Designing a nanobody against a gamma-glutamylcyclotransferase family protein

The target is a gamma-glutamylcyclotransferase family protein from Bacillaceae.

Target sequence: MHKVFVYGTLRKGGANEHYLKGATCISNRCWTYGELHDTGLGYPAIKEHPSTKVFGEIYVVDDDQLKLVDELEDYEEGGENNLYDRIKRTVYTNEGETEVFVYLGKNPLFEKSNLIESGDWMTYLQGE

Starting nanobody, numbered sequentially along the chain: QVQLVESGGGSVQAGGSLRLSCAASGSIYRVNPMGWYRQAPGKQRELVAAISIGGTTLYADFVKGRFTISRDNAKNTVYLQMNSLKPEDTAVYYCKANIQLDPDTPSQYIYWGQGTQVTVSS

This is the structural model for those sequences.
């Protein structure tokens, strides 16, 4: 079982939430450091940044669901041309800190991206 | 039923050009984004280019200005113009589209085409 931080289309109410059906949500309001960018392709990406926040949710997934999420994020372990890298990093919840998998975007995703200043994809989609 | 149908693959010599097209058909409300991936034998399937419904483009670094993605929103069709082809571009090229079927739900589904072979001889 793996903990995964989701911050975009996989979030509750997002276009891809159905890929997490059956997974336990252990936090529906948490954050990690980074810049949230709208890629312009219908989904966001986190760019490394030491002081800004990206808000999201934590789900517990099995190995099969992790593979599905990897495919959605164009991530393959050991891959040279992944769109996202999956790394373990600290996510902050109301109950404290936990280390979970986070998908960070890679450079091509940011060439025509726009910063989402709120750090919150779901609020951004509502026009805020 | 939604289908993605690719065409335009084939064999060319290094330095040559090919134009791929992929049409999404069926009961479709919205397609966003559309894109091209490729997979050479024994390698990861990798993004080549993507384009949003609004025309925002993204290219993999290895493209280096040689390929151009475009789309016709009225036909739900995406194109890849490939110029200055190299032997390392040899792969099966797959069309990918994120499709919303129903205007009343936000759900999107990923569809892939069957793939079209591109072979570049030295």
């Amino acid at each position: 079982m793996h903990k995964v931080f989701v911050y975009g289309t996989l979030r509750k109410g997002g276009a891809n939430e159905h890929y997490l059906k059956g997974a336990t949500c252990i936090s529906n309001r948490c954050w990690t450091y980074g810049e949230l960018h709208d890629t312009g392709l219908g989904y966001p990406a986190i760019k490394e940044h030491p002081s800004t926040k990206v808000f999201g949710e934590i789900y517990v997934v099995d190995d099969d669901q992790l593979k599905l999420v990897d495919e959605l994020e164009d991530y393959e372990e050991g891959g040279e041309n992944n769109l996202y890298d999956r790394i373990k990093r600290t996510v902050y919840t109301n109950e404290g800190e936990t280390e979970v998998f986070v998908y960070l975007g890679k450079n091509p995703l940011f060439e025509k991206s726009n910063l989402i200043e709120s750090g919150d994809w779901m609020t951004y989609l509502q026009g805020e | 039923q939604v289908q993605l149908v690719e065409s335009g693959g084939g064999s060319v010599q290094a330095g040559g050009s090919l134009r791929l097209s992929c049409a999404a058909s069926g009961s479709i409300y919205r397609v966003n984004p559309m894109g091209w991936y490729r997979q050479a034998p024994g390698k990861q399937r990798e993004l080549v280019a993507a384009i949003s419904i609004g025309g925002t483009t993204l290219y993999a670094d290895f493209v280096k200005g040689r390929f151009t993605i475009s789309r016709d929103n009225a036909k739900n069709t995406v194109y890849l113009q490939m110029n200055s082809l190299k032997p390392e571009d040899t792969a099966v090229y797959y069309c990918k589209a994120n499709i919303q079927l129903d205007p009343d739900t936000p759900s999107q589904y990923i569809y892939w085409g069957q793939g079209t072979q591109v072979t570049v001889s030295s």

All structures and outcomes here come from computational predictions assessed at the binding interface, and none has been measured.

What happens when the starting nanobody receives Q100L, exchanging a polar CDR3 side chain for a hydrophobic one?

Prediction: The design ranks far lower than the start, which is retained. Q100 has no consistent contact with the target, yet with leucine the complex cannot be modelled reliably. The contacts do not explain this result.

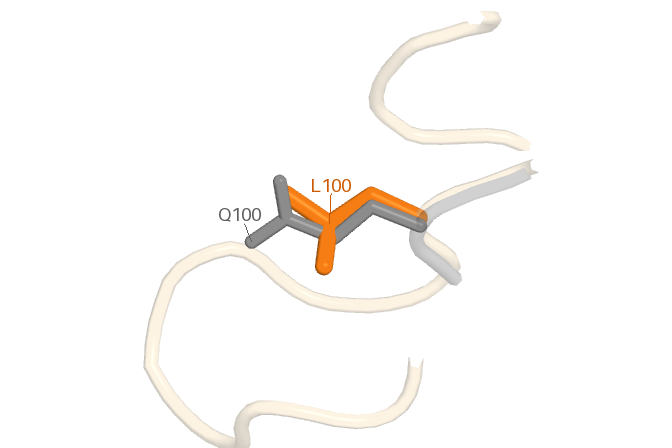
Q100L laid onto the starting pose, with the old side chain gray and the new one orange; target residues, blue in these close-ups, are too distant to be drawn. Throughout, dashed lines are the polar contacts of just the one model drawn; only those that persist from model to model count as bonds in the text.

How does the nanobody respond to A50I, which enlarges a small hydrophobic residue in CDR2?

Prediction: Predicted affinity is higher, and this becomes the best design so far. Both alanine and isoleucine rest against target L41, but the larger side chain probably fills the space beside it more fully. An unfavorable approach between binder D61 and target E111, both negative, also disappears.

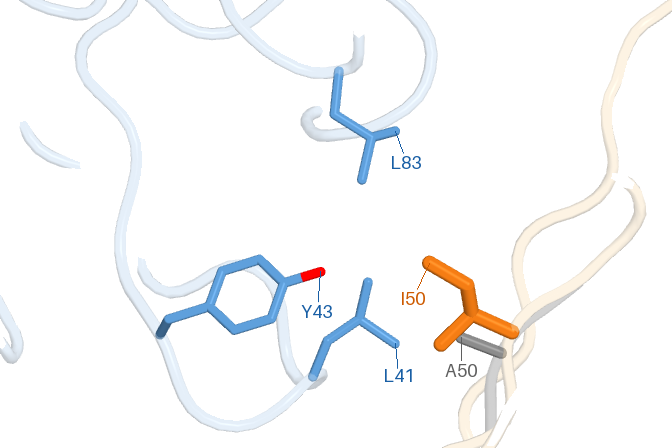
A50I with target L41, Y43 and L83.

With I50 in place, what does L58W do in the same loop?

Prediction: It is predicted to impair binding severely and is dropped. Binder L58 nestles against target L41, P108 and L109, whereas the tryptophan design has no dependable placement. The broad, rigid ring may be too large for that space.

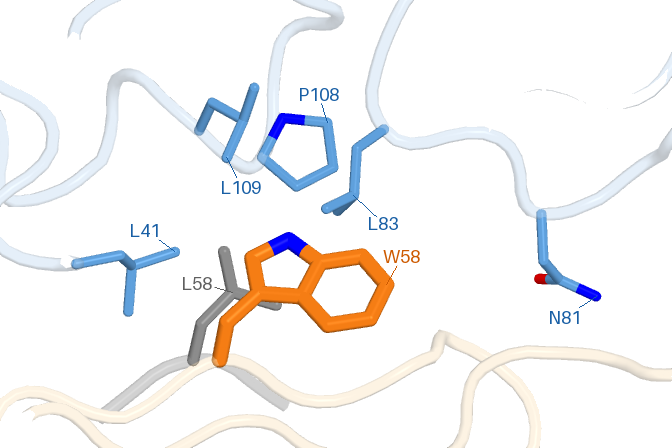
L58W with target L41, N81, L83, P108 and L109.

What follows from Q108F and Y109Q, which swap the order of a polar and an aromatic residue in CDR3?

Prediction: The pair underperforms badly in silico and is discarded. Binder Q108 lies against target A15, forms a backbone-to-backbone hydrogen bond with it and also bonds through its backbone to target H18. Binder Y109 leans on the same histidine. The new complex is too uncertain to show what survives, and neither substitution can be blamed individually.

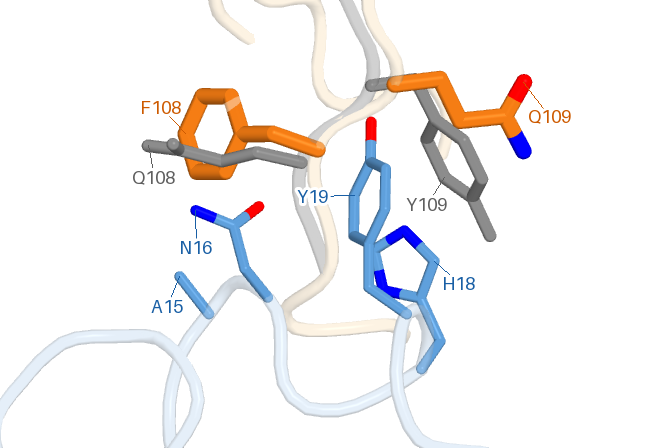
Q108F and Y109Q with target A15, N16, H18 and Y19.

What is the effect of I110V, which shortens the next CDR3 side chain by a carbon?

Prediction: The ranking is essentially unchanged, and the A50I design remains the best so far. Isoleucine sits against target L72, while valine only grazes target L72 and Y19. Loosening this hydrophobic contact seems to cost little.

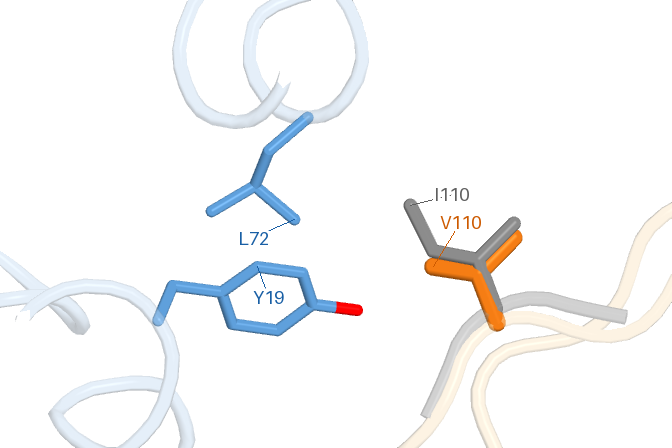
I110V with target Y19 and L72.

How does the nanobody fare with L58I in CDR2 and Q108Y in CDR3?

Prediction: This design ranks lower and is set aside. Isoleucine still meets target L41, P108 and L109, and tyrosine preserves the contacts with target A15 and H18, as a new side chain can when the hydrogen bonds use the backbone. Binder S107 even gains a hydrogen bond and packing with H18. However, binder D61 again approaches target E111, and that repulsion may contribute to the decline.

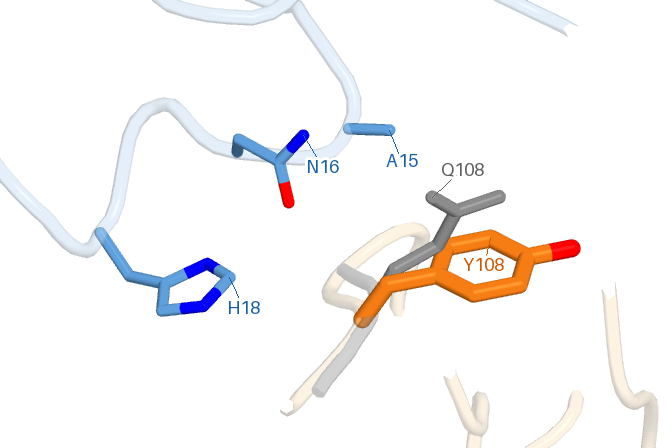
Q108Y with target A15, N16 and H18.

What if two binder prolines are replaced, through P33M in CDR1 and P106D in CDR3?

Prediction: Predicted affinity is much lower, so both prolines stay. P33 fits against target Y43, but methionine loses that contact and only brushes target L41. P106 lightly touches target G13 and A15, and aspartate just skims A15. Binder T56 also loses contact with target K112. The lost proline-to-ring packing is a plausible cause, though the substitutions are not separated.

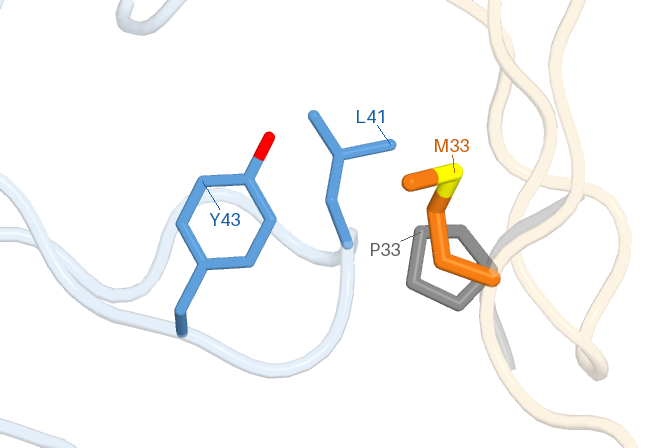
P33M with target L41 and Y43.

How does P33R in CDR1 perform alongside Q108Y in CDR3?

Prediction: The combination ranks far below the best design so far and is not kept. No trustworthy complex emerges to replace the one in which binder P33 meets target Y43 and binder Q108 holds target A15 and H18. Since Q108Y kept its contacts in an earlier design, suspicion falls on the long, charged arginine, but that is an inference.

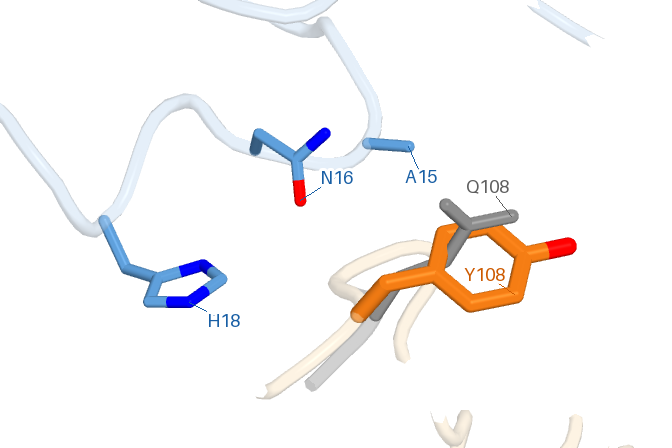
Q108Y with target A15, N16 and H18.

What does P106R do by itself, placing a positive side chain in CDR3?

Prediction: It is predicted to improve binding and joins I50 in the best design so far. Where proline only skirts target G13 and A15, arginine forms a hydrogen bond to the backbone of G13. Its length and hydrogen-bond donors probably suit the exposed backbone of this target loop.

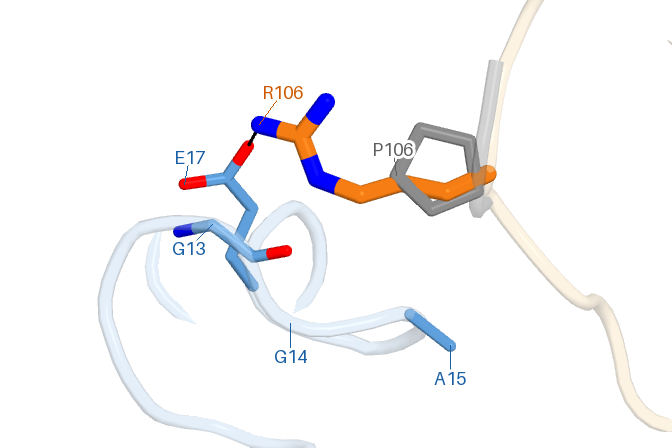
P106R with target G13, G14, A15 and E17.

On this new background, what comes of L58F in CDR2?

Prediction: The design underperforms by a wide margin in silico, and leucine stays. Binder L58 now contacts target L41, L83, P108 and L109, of which phenylalanine keeps only L83 and P108. Elsewhere, binder T56 leaves target L41, and the hydrogen bonds from binder T57 to target K112 and binder R106 to target G13 vanish, although binder I110 gains contact with target Y19. The ring appears to shift the wider interface.

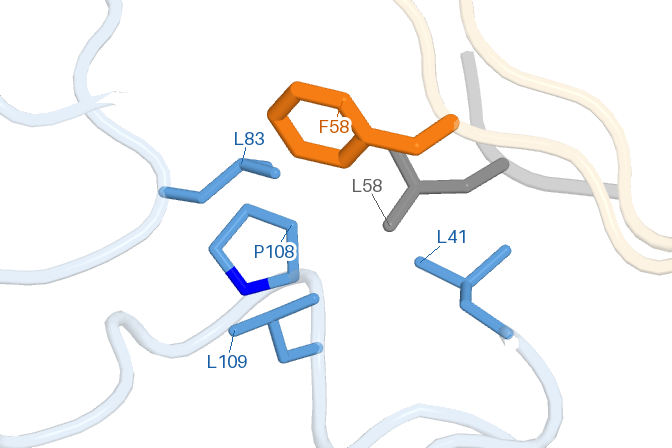
L58F with target L41, L83, P108 and L109.

What happens when L58F is accompanied by S107V in CDR3?

Prediction: Predicted affinity is again far lower, and neither substitution is adopted. Binder S107 makes only glancing contact with target A15 and H18, while L58 occupies its hydrophobic patch. With both replaced, the binding arrangement is uncertain. Because L58F alone causes a large drop, little can be concluded about valine.

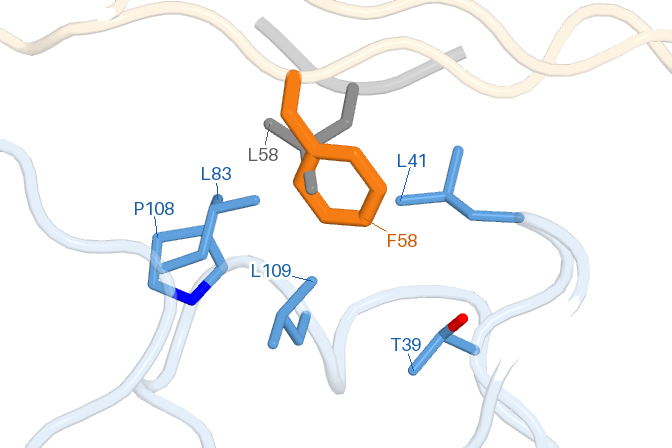
L58F with target T39, L41, L83, P108 and L109.

How do S107D and I110L, both in CDR3, affect the design?

Prediction: Together they outperform the best design so far in silico, and both are carried forward. Aspartate settles against target H18, which serine scarcely reaches. Leucine retains the backbone hydrogen bond to target Y19 and the contact with target L72, and its different branching also reaches target E71. Either closer fit could account for the gain.

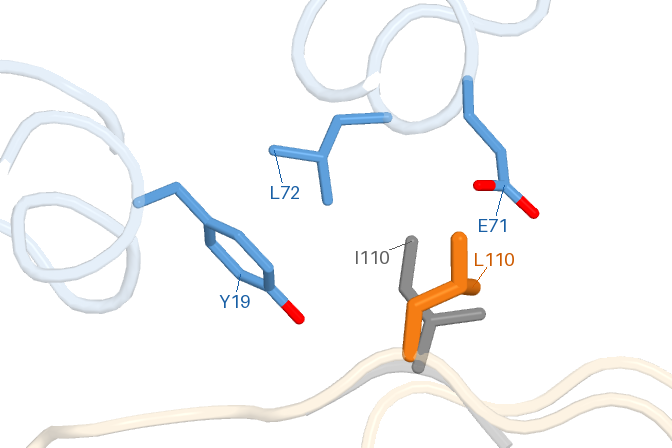
I110L with target Y19, E71 and L72.

What results from S52D in CDR2 combined with L110P in CDR3?

Prediction: The design ranks much lower and is abandoned, with no reliable model of the complex. Binder S52 had bonded to the backbone of target G40 and touched target L41, a setting that may disfavor a negative charge. Proline lacks a backbone NH and restricts loop shape, so it could disturb the backbone hydrogen bond from binder position 110 to target Y19. Either or both may be responsible.

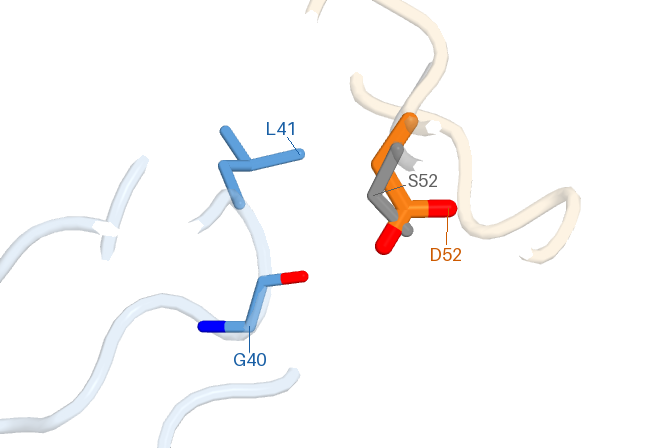
S52D with target G40 and L41.

What about T57S in CDR2 together with Y109R in CDR3?

Prediction: These substitutions are predicted to impair binding and are left behind. Binder T57 bonds to target K112 through both backbone and side chain, but serine keeps only the backbone link. Arginine still lies against target H18, though without tyrosine's aromatic ring. Binder L58 gains contact with K112, while binder T56 loses target G40. Several small losses may add up.

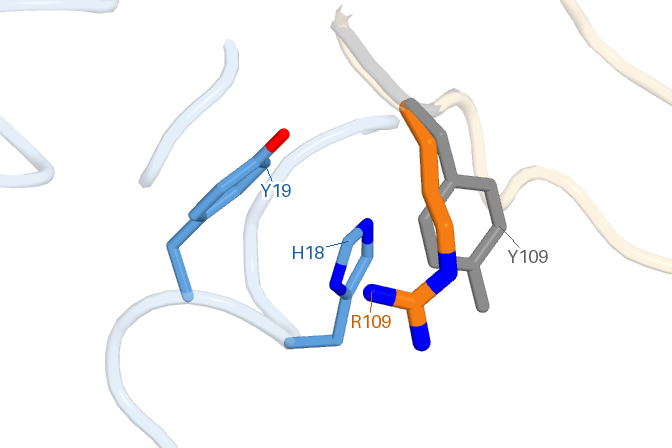
Y109R with target H18 and Y19.

How does the nanobody respond to S52G and L58K, which remove one CDR2 side chain and make another positive?

Prediction: Predicted affinity is higher, making this the best design so far. Lysine's hydrocarbon stem keeps leucine's contacts with target L41, P108 and L109, though not L83, and it adds hydrogen bonds to the backbone of target T39, L109 and E111. Glycine gives up serine's bond to target G40 and hardly reaches G40 or L41. Binder P33 gains contact with L41, while binder T57 loses its bonds to target K112. Lysine's new bonds offer an appealing explanation, but glycine's share is unknown.

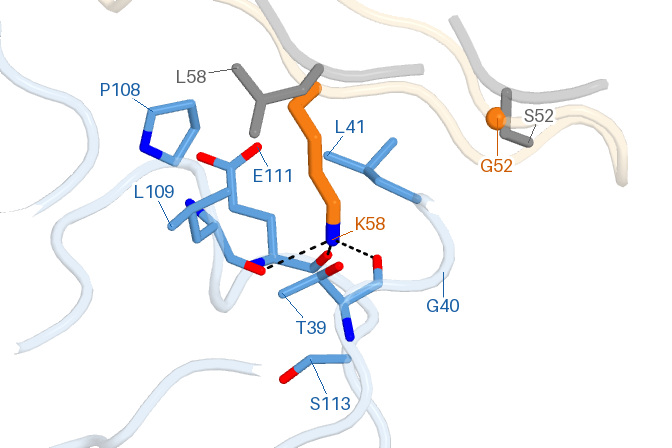
L58K and S52G with target T39, G40, L41, P108, L109, E111 and S113.

With G52 and K58 carried forward, what does reversing the charge through K58E do?

Prediction: It ranks far lower, so lysine stays. Glutamate cannot donate lysine's hydrogen bonds to the target backbone, retains packing only with target P108 and brings a negative charge near target E111. Binder P33 also loses target L41. New contacts from binder T56 to L41 and binder K96 to the backbone of target E71 apparently cannot compensate.

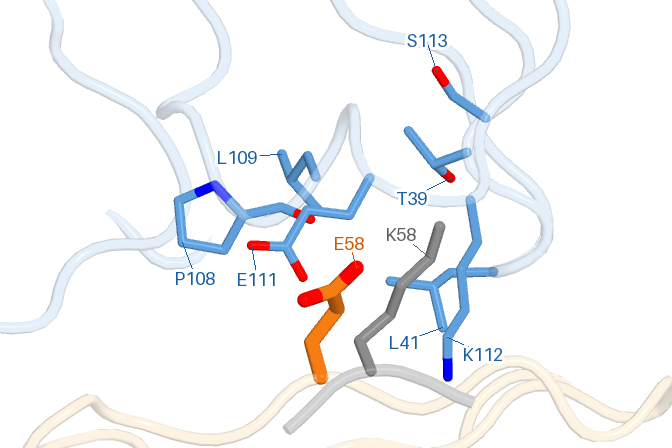
K58E with target T39, L41, P108, L109, E111, K112 and S113.

What follows from K58F in CDR2 paired with Y109S in CDR3?

Prediction: The pair is predicted to impair binding greatly and is not retained. Phenylalanine loses lysine's hydrogen bonds and rests only on target P108, while serine merely brushes target H18 and Y19. Binder I50, A60 and K96 gain contacts with target L83, N81 and E71, respectively. The result fits the earlier trouble with rings at position 58, although losing the tyrosine may also matter.

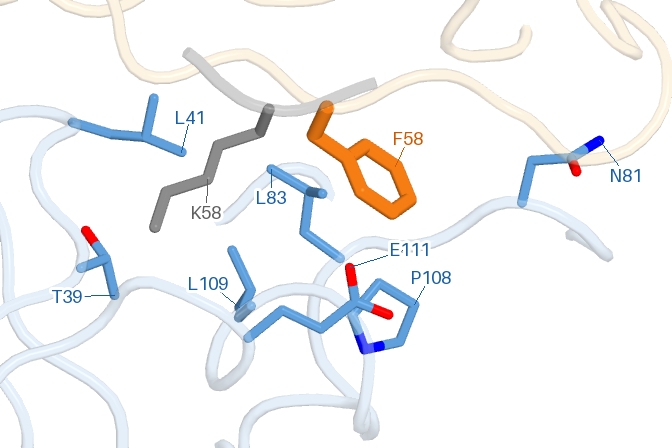
K58F with target T39, L41, N81, L83, P108, L109 and E111.

The best design overall carries A50I, S52G, L58K, P106R, S107D and I110L. It ranks far higher than the start, and its interface is predicted with confidence.

Final sequence: QVQLVESGGGSVQAGGSLRLSCAASGSIYRVNPMGWYRQAPGKQRELVAIIGIGGTTKYADFVKGRFTISRDNAKNTVYLQMNSLKPEDTAVYYCKANIQLDPDTRDQYLYWGQGTQVTVSS

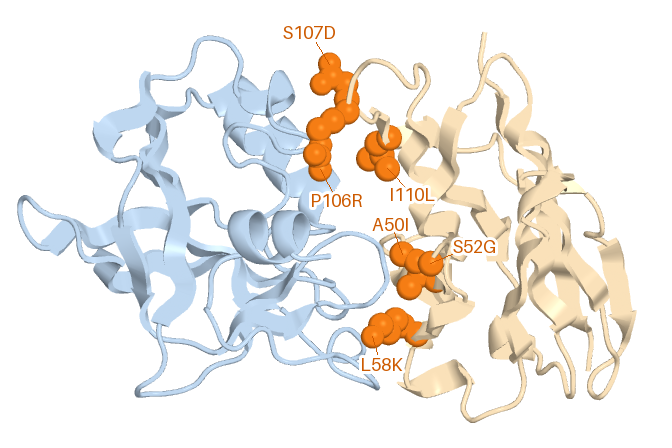
The final complex, with the target pale blue, the binder pale orange and side chains that differ from the start shown as orange spheres.

What, then, does this target want from a binder? Around target L41 and Y43, the predictions favor snug hydrophobic packing from binder I50 and P33, with glycine accommodated at 52. At position 58 they favor lysine, whose slender stem lies along target L41, P108 and L109 while its tip bonds to the target backbone. Leucine also fits there, whereas aromatic rings and glutamate rank far lower.

In CDR3, the predictions favor R106 reaching the backbone of target G13, D107 and Y109 against target H18, and Q108 holding target A15 and H18 through its backbone. Position 110 suits an aliphatic side chain near target E71 and L72, with its backbone free to bond to target Y19. Glutamine is best kept at 100, despite its lack of steady contact. Designs with proline at 110, aspartate at 52 or replacements at 33, 108 or 109 all rank lower, though each carries another substitution too.

The final interface also includes positions that are never varied, so their preferences are untested. Binder Y37 and K96 engage target D74 through a hydrogen bond and a salt bridge, E46 bonds to target N81, and Q44, L47 and T56 rest against target E76, L83 and G40. The predictions favor building on these contacts with close-fitting side chains and donors for the target's exposed backbone, while avoiding bulky rings at position 58 and negative charge near target E111.